Client: The target is a DUF4783 domain-containing protein from Chitinophagaceae, possibly just one domain of it: MINMKKIFLLAGLGWLLMSFTVQSDTENIINSLKLGDAKAVAAYFDAYIDLTLPGKDDIKNIGKNQAGITLKSFFDDVGVNGFDLTSQRESGNTMYIAGKLQTKDKGYNITMLLKNRDGKHQIISVRIN

My starting binder is an antibody Fv: VH: EVQLVQSGAEVKKPGSSVKVSCKASGGTSSNYYISWVRQAPGQGLEWMGGIKPSKGKANYAQKFQGRVTITADESTSTAYMELSSLRSEDTAVYYCARTQGHWNPGNIESWGQGTLVTVSS VL: NFMLTQPHSVSESPGKTVTISCTRSSGSIDDYAVYWYQQRPGSAPTTVIYRGKDRASGVPDRFSGSIDSSSNSASLTISGLKTEDEADYYCQSGDFQRREAVFGGGTKLTVL

In silico complex, binder last:
């Protein structure tokens, strides 16, 4: 006969593991921005994205890896150390996230557009100004 | 929708210059890029450079640096490509193409009809 | 800089499937979007595939594009081949470092 404490412990551990893995894509993206972790943000890029950085020309359809390198270079150059969310809304299969990146010198506005594909959100556009 | 109409065919002598125009109509956005692509007879497509008319800033393929000048007149919605020191190898059809926002890679929205430039003595 | 290499020509019978390859010589095919253009004789090119796999408006669903990172290549596949598909096909991507558009050499498709 299986021990009741072992059954309860296994069920509880399974529930905790399931809870740990259900964290939403948007929560993960927002937390990565708060940490200034451009690489973690870039993990949510679509295969190709549009990227606009302050004082630079728009970059259309840059590949995920190059976009990640470019975003990380910007975060490192300005010293991103936080993020304040100002707007988050979803309409149809499109999600919009806007807020302010924090640095020691000044804040930067950031706007992201995401596509929702069967509950999975992928970043298709990033604009920082 | 955006339509690109180019200037007519030209016959030029070696050593001279040619200036091809590309007039856009029907577009609404100022955030676009005009590229120039040429095709010699029986050959493939070759990107020459382009311009973002709202910024007046051009960029060029290294092969054509120093010989090509790309300009735009936003008031007339017209871009220009001027190729100098013409050689027989410059005989080609020259196309303009409109893309969104960036020199490359971009989504080409439309192509002009092409302009044949013939360089012969 | 890099080159995009395509076969010079391919041919196939009506109703069959053809695949045209586009191999990037250096750097990653995933660095930039890949576009495919169709050009019929005497005409300007038209876009058939953008962003590697997305069909342009009005392009039949028998046209498809794919990216294979392991072979560093893109492919255009045309199924249910029709005589009207006879054309030159070009792939195109970008060189980020040089800020240049890069075209493949082109492939003549013959439908026999």
């Amino acid at each position: 006969m299986i021990n009741m404490k072992k059954i309860f412990l296994l069920a509880g551990l399974g529930w905790l593991l399931m809870s740990f893995t259900v964290q939403s894509d948007t929560e993960n993206i927002i937390n990565s921005l708060k940490l200034g972790d451009a690489k973690a943000v870039a993990a949510y890029f679509d295969a190709y994205i549009d990227l606009t950085l302050p004082g630079k020309d728009d970059i259309k359809n840059i590949g995920k890896n190059q976009a990640g390198i470019t975003l990380k270079s910007f975060f490192d150059d300005v010293g991103v150390n936080g993020f304040d969310l100002t707007s988050q809304r979803e309409s149809g299969n499109t999600m919009y996230i806007a807020g302010k990146l924090q640095t020691k010198d000044k804040g930067y506005n950031i706007t992201m557009l995401l596509k929702n594909r069967d509950g999975k959100h992928q970043i298709i556009s990033v604009r920082i100004n | 929708e955006v339509q690109l109409v180019q200037s007519g065919a030209e016959v030029k002598k070696p050593g001279s210059s040619v200036k091809v125009s590309c007039k856009a109509s029907g577009g609404t956005s100022s955030n676009y890029y005009i590229s120039w692509v040429r095709q010699a007879p029986g050959q493939g497509l070759e990107w020459m450079g382009g311009i973002k008319p709202s910024k007046g800033k051009a960029n060029y393929a290294q092969k054509f640096q120093g010989r090509v000048t790309i300009t735009a007149d936003e008031s007339t919605s017209t871009a220009y490509m001027e190729l100098s020191s013409l050689r027989s190898e410059d005989t080609a059809v020259y196309y303009c193409a409109r893309t969104q926002g960036h020199w490359n890679p971009g989504n080409i929205e439309s192509w002009g009809q092409g302009t044949l430039v013939t360089v012969s003595s | 800089n890099f080159m995009l290499t395509q076969p010079h020509s391919v041919s196939e019978s009506p109703g069959k499937t053809v695949t045209i390859s586009c191999t990037r010589s250096s750097g990653s095919i995933d660095d930039y979007a890949v576009y495919w253009y169709q050009q019929r004789p005497g005409s300007a090119p038209t876009t058939v595939i953008y962003r590697g796999k997305d069909r342009a408006s009005g392009v039949p669903d028998r046209f498809s594009g794919s990216i294979d990172s392991s072979s560093n290549s893109a492919s255009l596949t045309i199924s249910g081949l029709k005589t009207e598909d006879e054309a030159d096909y070009y792939c195109q991507s970008g060189d980020f470092q040089r800020r240049e558009a890069v075209f493949g050499g082109g492939t003549k498709l013959t439908v026999l």

Where does it sit?

Consultant: On the target's strand residues Y48 and I59 to G63, a stretch flanked by a loop carrying D57 and D58 and a helix carrying Q66. Every structure and binding effect here is computed, not measured. Binder residues carry HC or LC for heavy or light chain, unprefixed residues are the target's, and numbering runs sequentially along each chain.

Client: For the first round, does LC D30→R/D31→I strengthen the binder's hold?

Consultant: No, predicted binding gets weaker, so the start remains the working design. Originally, LC D30 only grazes the target, while LC D31 makes a backbone-to-backbone hydrogen bond with G63. The variant cannot be placed reliably, so its contacts offer no explanation.

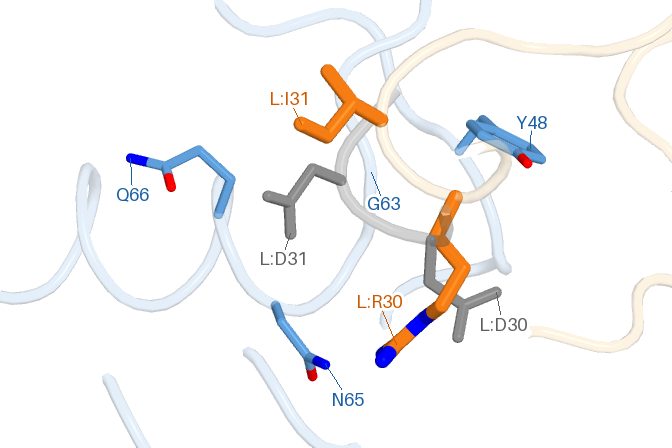
LC D30→R/D31→I near Y48, G63, N65 and Q66, with old side chains gray, new ones orange and target residues blue. Only one of the repeated predictions is pictured each time, with dashes for its possible hydrogen bonds; a bond that most other predictions lack is treated as absent in the text.

Client: Is binding better after LC D31→Q/R51→H, or not?

Consultant: Not. It's predicted to be worse. LC R51 lies against Y48 and N61 and hydrogen-bonds to both, at Y48 through the backbone. Histidine may lack the reach, but there is no dependable pose, and either mutation could be responsible.

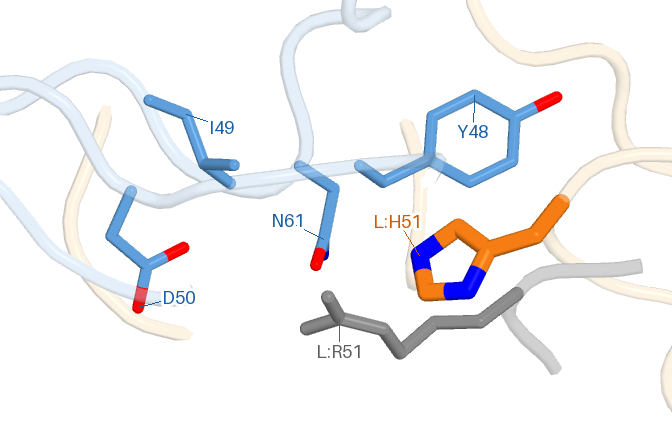
LC R51→H with target Y48, I49, D50 and N61.

Client: Would one anticipate LC Y32→L binding less well than the working design?

Consultant: No, better binding is predicted, and the mutation is carried forward. The tyrosine only brushes Y48 and N61 to G63, whereas leucine settles against I62. A branched aliphatic side chain probably fits that hydrophobic neighbor better than a broad ring.

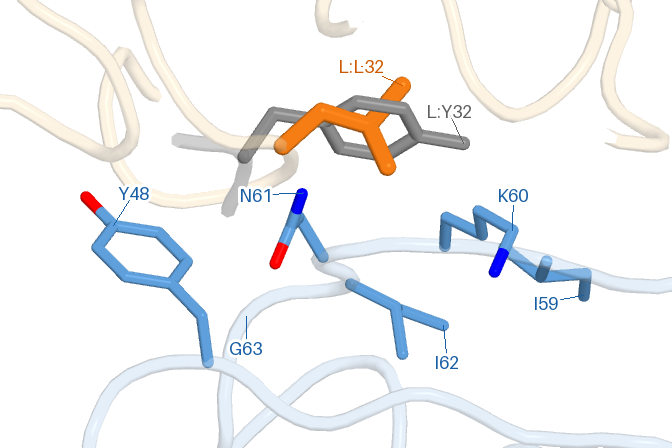
LC Y32→L with target Y48 and I59 to G63.

Client: True or false: HC H102→D/LC D31→I strengthens binding.

Consultant: True, predicted binding improves greatly, and both mutations join the working design. HC H102 rests on I59 and K60 and bonds to the K60 backbone. The aspartate instead lies against D57 and D58, hydrogen-bonding to the D58 backbone. That brings like charges together, perhaps offset by nearby positive ones, since HC K57 gains a salt bridge to D57. LC I31 keeps the G63 backbone bond and adds contact with Q66. Neither mutation can be credited alone.

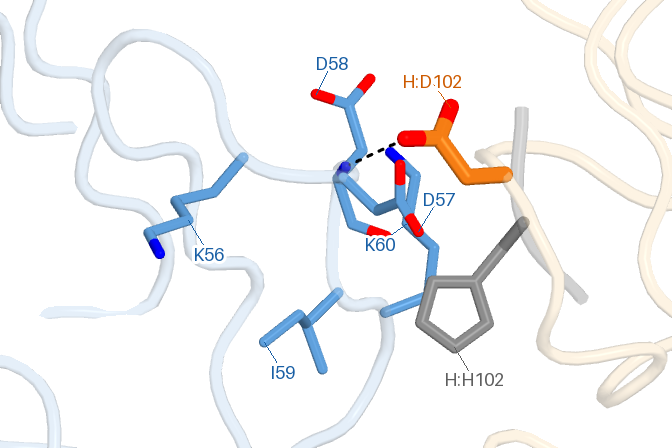
HC H102→D with target K56 to K60.

Client: I'm deciding whether to order HC W103→K/N104→Y. Does it bind better or worse than the working design?

Consultant: Worse; modelled binding drops. Like the tryptophan, lysine touches D57, and it adds a salt bridge there, but HC K57 and LC R99 lose theirs. Tyrosine trades the asparagine's bond to the K60 backbone for contact with I59. The losses apparently outweigh the gains, which include a hydrogen bond from HC N31 to D58.

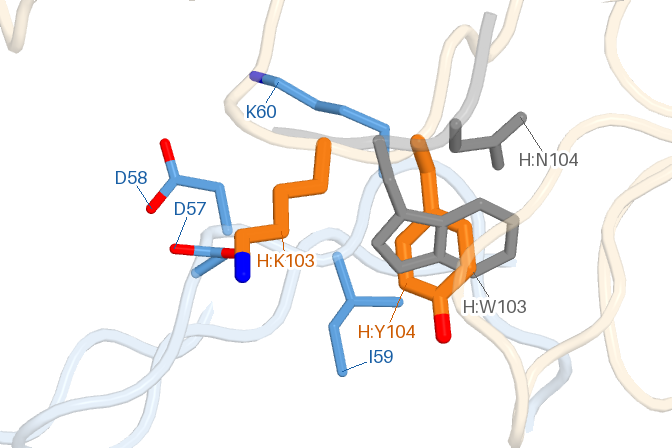
HC W103→K/N104→Y with target D57 to K60.

Client: Does HC G101→N/LC I31→L strengthen the hold?

Consultant: No, predicted binding gets much weaker. HC G101 skims D58 and K60, and LC I31 leans on Q66. Asparagine might crowd the loop, or leucine might fit Q66 poorly, but without a trustworthy pose the cause stays open.

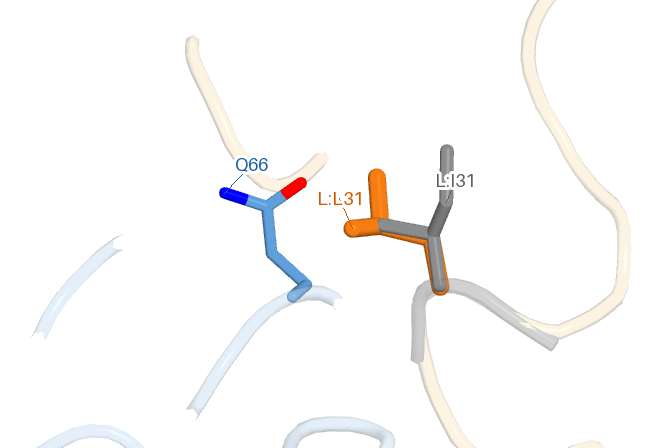
LC I31→L with target Q66.

Client: Is binding better after HC K52→R/LC L32→V, or not?

Consultant: Not. It's computed to be far worse. Arginine turns a glancing contact with D58 into a salt bridge, and LC R51 gains a hydrogen bond to N61. However, valine loses leucine's contact with I62, plausibly because it is one carbon shorter. The HC K57 bridge to D57 and the HC D102 packing against D58 also disappear.

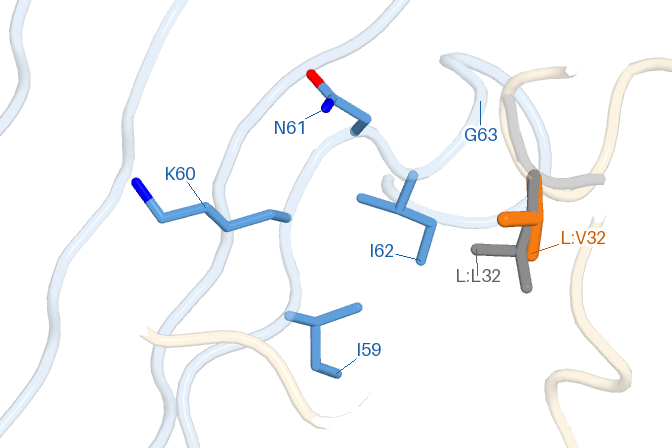
LC L32→V with target I59 to G63.

Client: Would one anticipate LC L32→V/A33→L binding less well?

Consultant: Yes, much weaker binding is predicted. In the working design, LC L32 meets I62, while LC A33 sits against Y48 and pairs backbones with N61. Such close pairing may leave little room for leucine, though no reliable pose emerges and the valine is also suspect.

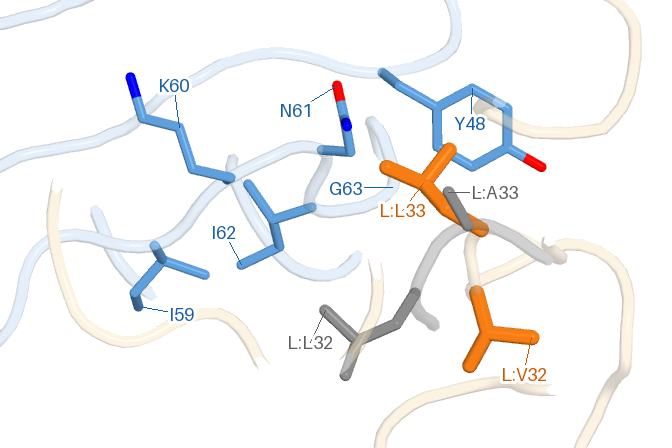
LC L32→V/A33→L laid onto the earlier design's pose, with target Y48 and I59 to G63.

Client: True or false: LC I31→S/Y35→H strengthens binding.

Consultant: False; predicted binding gets weaker. Serine preserves the G63 backbone bond but gives up Q66. LC Y35 hydrogen-bonds to N61, which the shorter histidine scarcely reaches. A new bond from LC R51 to N61 seems too little compensation.

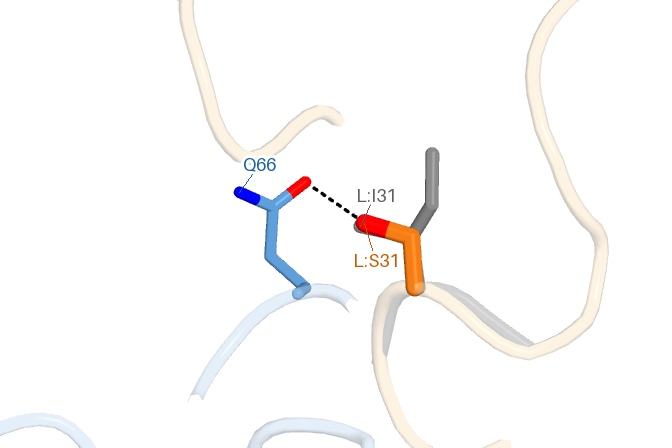
LC I31→S with target Q66.

Client: I'm considering ordering HC K52→R/LC I31→V. Better or worse?

Consultant: Better; modelled binding improves, and this becomes the working design. Valine retains both the G63 bond and the Q66 contact. Arginine, with its broad charged tip, forms a salt bridge to D58, which lysine hardly contacts. HC W103 also gains a hydrogen bond to D57, while HC K57 loses its bridge. This suggests that LC L32→V is the liability in the earlier round with this arginine, although neither mutation here is isolated.

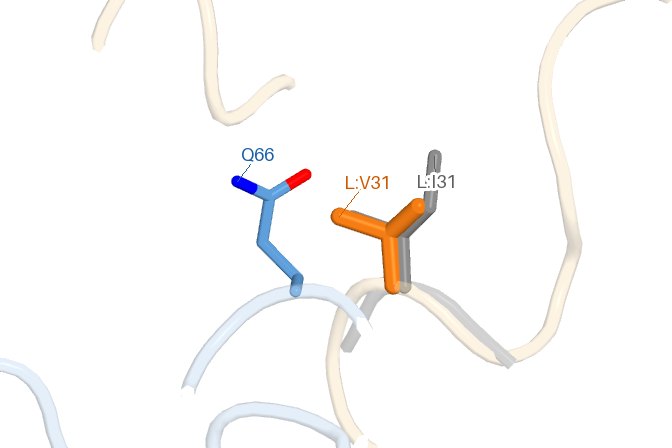
LC I31→V with target Q66.

Client: Does LC R51→T/F96→T strengthen the hold?

Consultant: No, binding is predicted to weaken. In the working design, LC R51 forms a salt bridge with D46 and lies against N61, and LC F96 covers I62 and Q66. The first threonine merely grazes Y48, and the second makes no lasting contact. Both are probably too short.

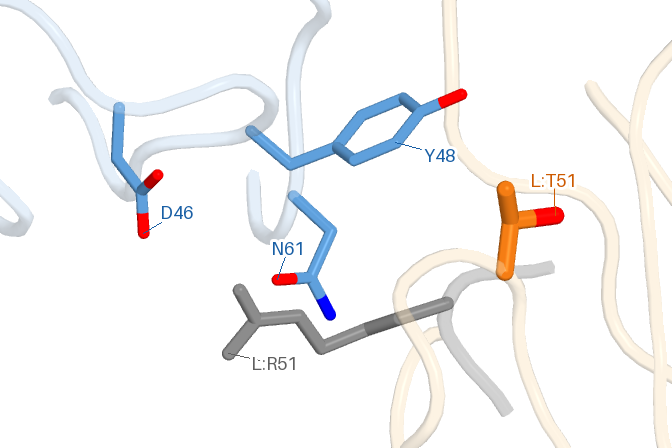
LC R51→T with target D46, Y48 and N61.

Client: Is binding better after HC K55→P/LC L32→T, or not?

Consultant: Not. The prediction is far worse. HC K55 only brushes K56 to D58, and proline has no stable contact. Threonine, small and polar, loses leucine's fit against I62. D58 also loses its salt bridge with HC R52 and its hydrogen bonds with HC D102. Proline may distort its loop, or losing I62 may shift the whole binder.

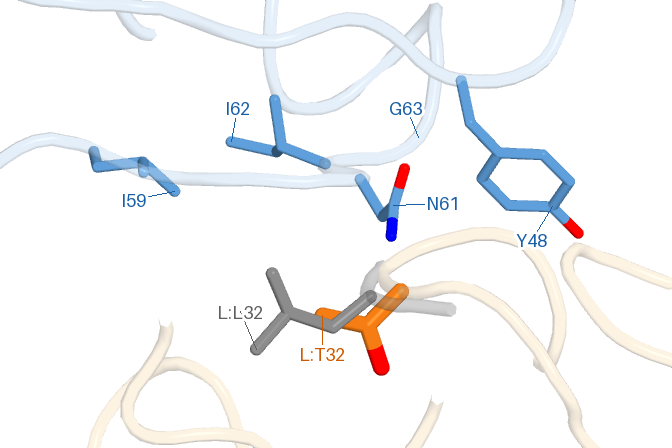
LC L32→T with target Y48, I59 and N61 to G63.

Client: Would one anticipate HC N104→F/LC V31→D binding less well?

Consultant: Yes, it is predicted to bind far more weakly. HC N104 touches I59 and bonds to the K60 backbone, whereas phenylalanine, with no polar group, just skims K60. LC D31 keeps the G63 bond but loses Q66. The backbone pairing of HC D102 with D58 and the LC R51 bridge to D46 go too, so the disturbance appears to spread.

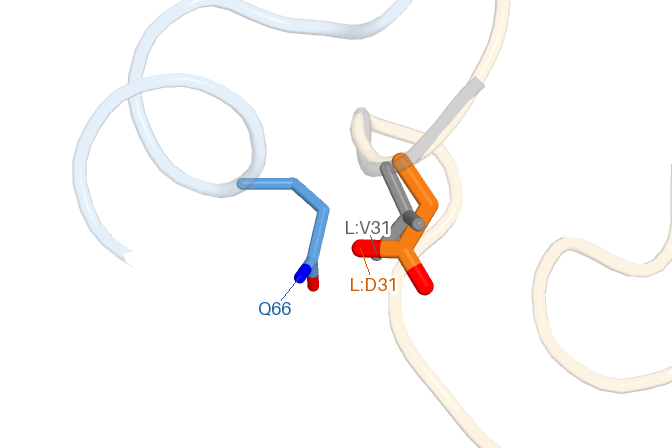
LC V31→D with target Q66.

Client: True or false: HC D102→F strengthens binding.

Consultant: False; predicted binding falls sharply. The mutation removes a negative charge beside D57, but also the close fit against D57 and D58 and the hydrogen bonds to the D58 backbone. Phenylalanine only grazes D57. HC W103 loses its bond to D57, and LC R51 its bridge to D46. I infer that aspartate's compact shape and hydrogen bonding are worth more than the repulsion costs.

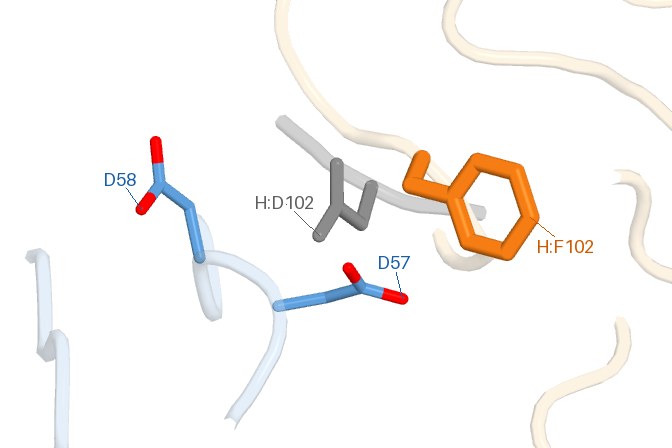
HC D102→F with target D57 and D58.

Client: If I order HC G101→Y/LC R99→N, should I expect better or worse binding?

Consultant: Much worse, by the prediction. Tyrosine reaches well beyond glycine, contacting D50, D58 and K60 and hydrogen-bonding to D50. But neutral asparagine gives up the LC R99 salt bridge and hardly meets D57, and HC D102 no longer nestles against D58. The added contacts seemingly cannot replace those on the acidic loop.

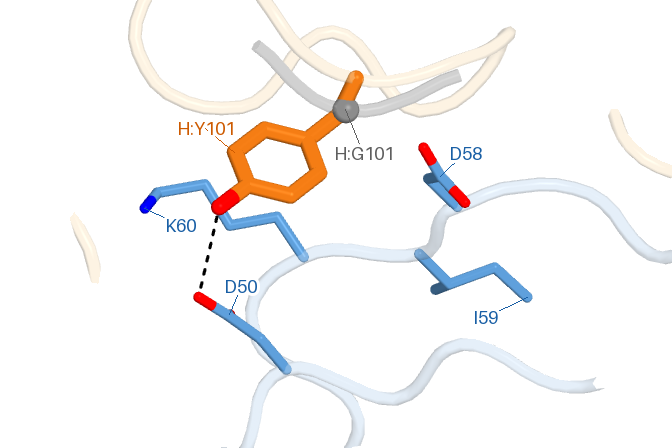
HC G101→Y with target D50 and D58 to K60.

Client: Does HC N104→L/LC L32→Y strengthen the hold?

Consultant: No, predicted binding gets far weaker. Leucine's side chain cannot reproduce the HC N104 bond to the K60 backbone, and tyrosine reverses the favorable mutation beside I62. Both are plausible causes, but the variant has no credible pose to confirm them.

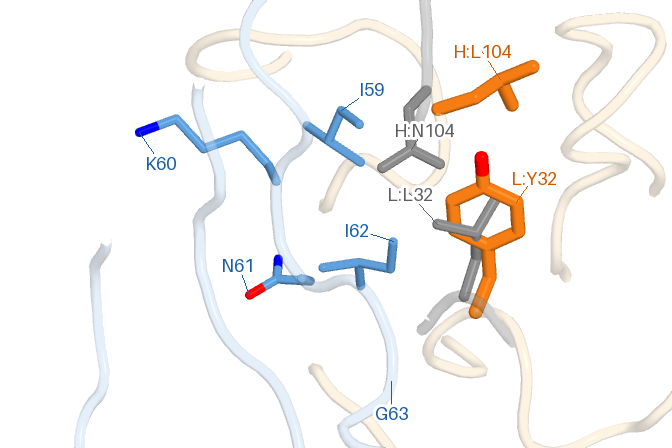
HC N104→L/LC L32→Y with target I59 to G63.

Client: Which design comes out best overall?

Consultant: The one carrying HC K52→R/H102→D and LC D31→V/Y32→L. It is predicted to bind far better than the start, with a confidently modelled interface: VH: EVQLVQSGAEVKKPGSSVKVSCKASGGTSSNYYISWVRQAPGQGLEWMGGIRPSKGKANYAQKFQGRVTITADESTSTAYMELSSLRSEDTAVYYCARTQGDWNPGNIESWGQGTLVTVSS VL: NFMLTQPHSVSESPGKTVTISCTRSSGSIDVLAVYWYQQRPGSAPTTVIYRGKDRASGVPDRFSGSIDSSSNSASLTISGLKTEDEADYYCQSGDFQRREAVFGGGTKLTVL

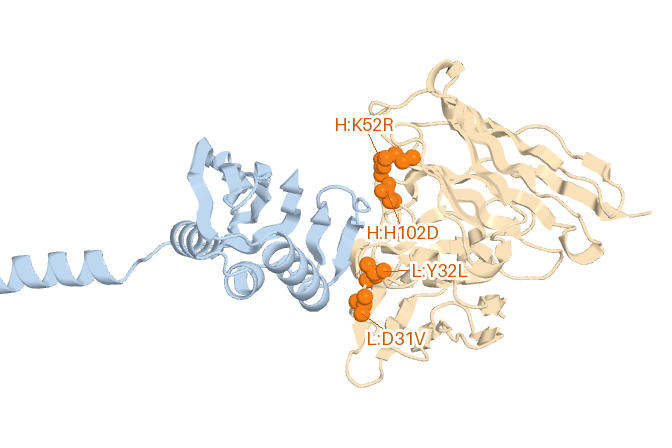
The whole final complex, with the target pale blue, the binder pale orange and side chains that differ from the start as orange spheres.

Client: So what does this target want from a binder?

Consultant: Along the strand, the predictions favor backbone pairing, LC A33 with N61 and LC V31 with G63, supported by hydrophobic side chains. That means leucine at LC 32 against I62, valine or isoleucine at LC 31 against Q66, and LC F96 across both. LC Y35 and LC R51 supply the polar reach to N61 and D46.

At the acidic loop, they favor arginines at HC 52 and LC 99 for D58 and D57, HC W103 against D57 and I59, and the small polar HC D102 and HC N104 bonding to the target backbone. The evidence is cleanest for LC L32 and HC D102, whose positions are each mutated alone; the rest comes from paired mutations.

The predictions argue against shortening LC 32 or restoring its tyrosine, adding bulk at LC 33 or HC 101, 102 and 104, and trading established salt bridges or backbone bonds for extra contact elsewhere.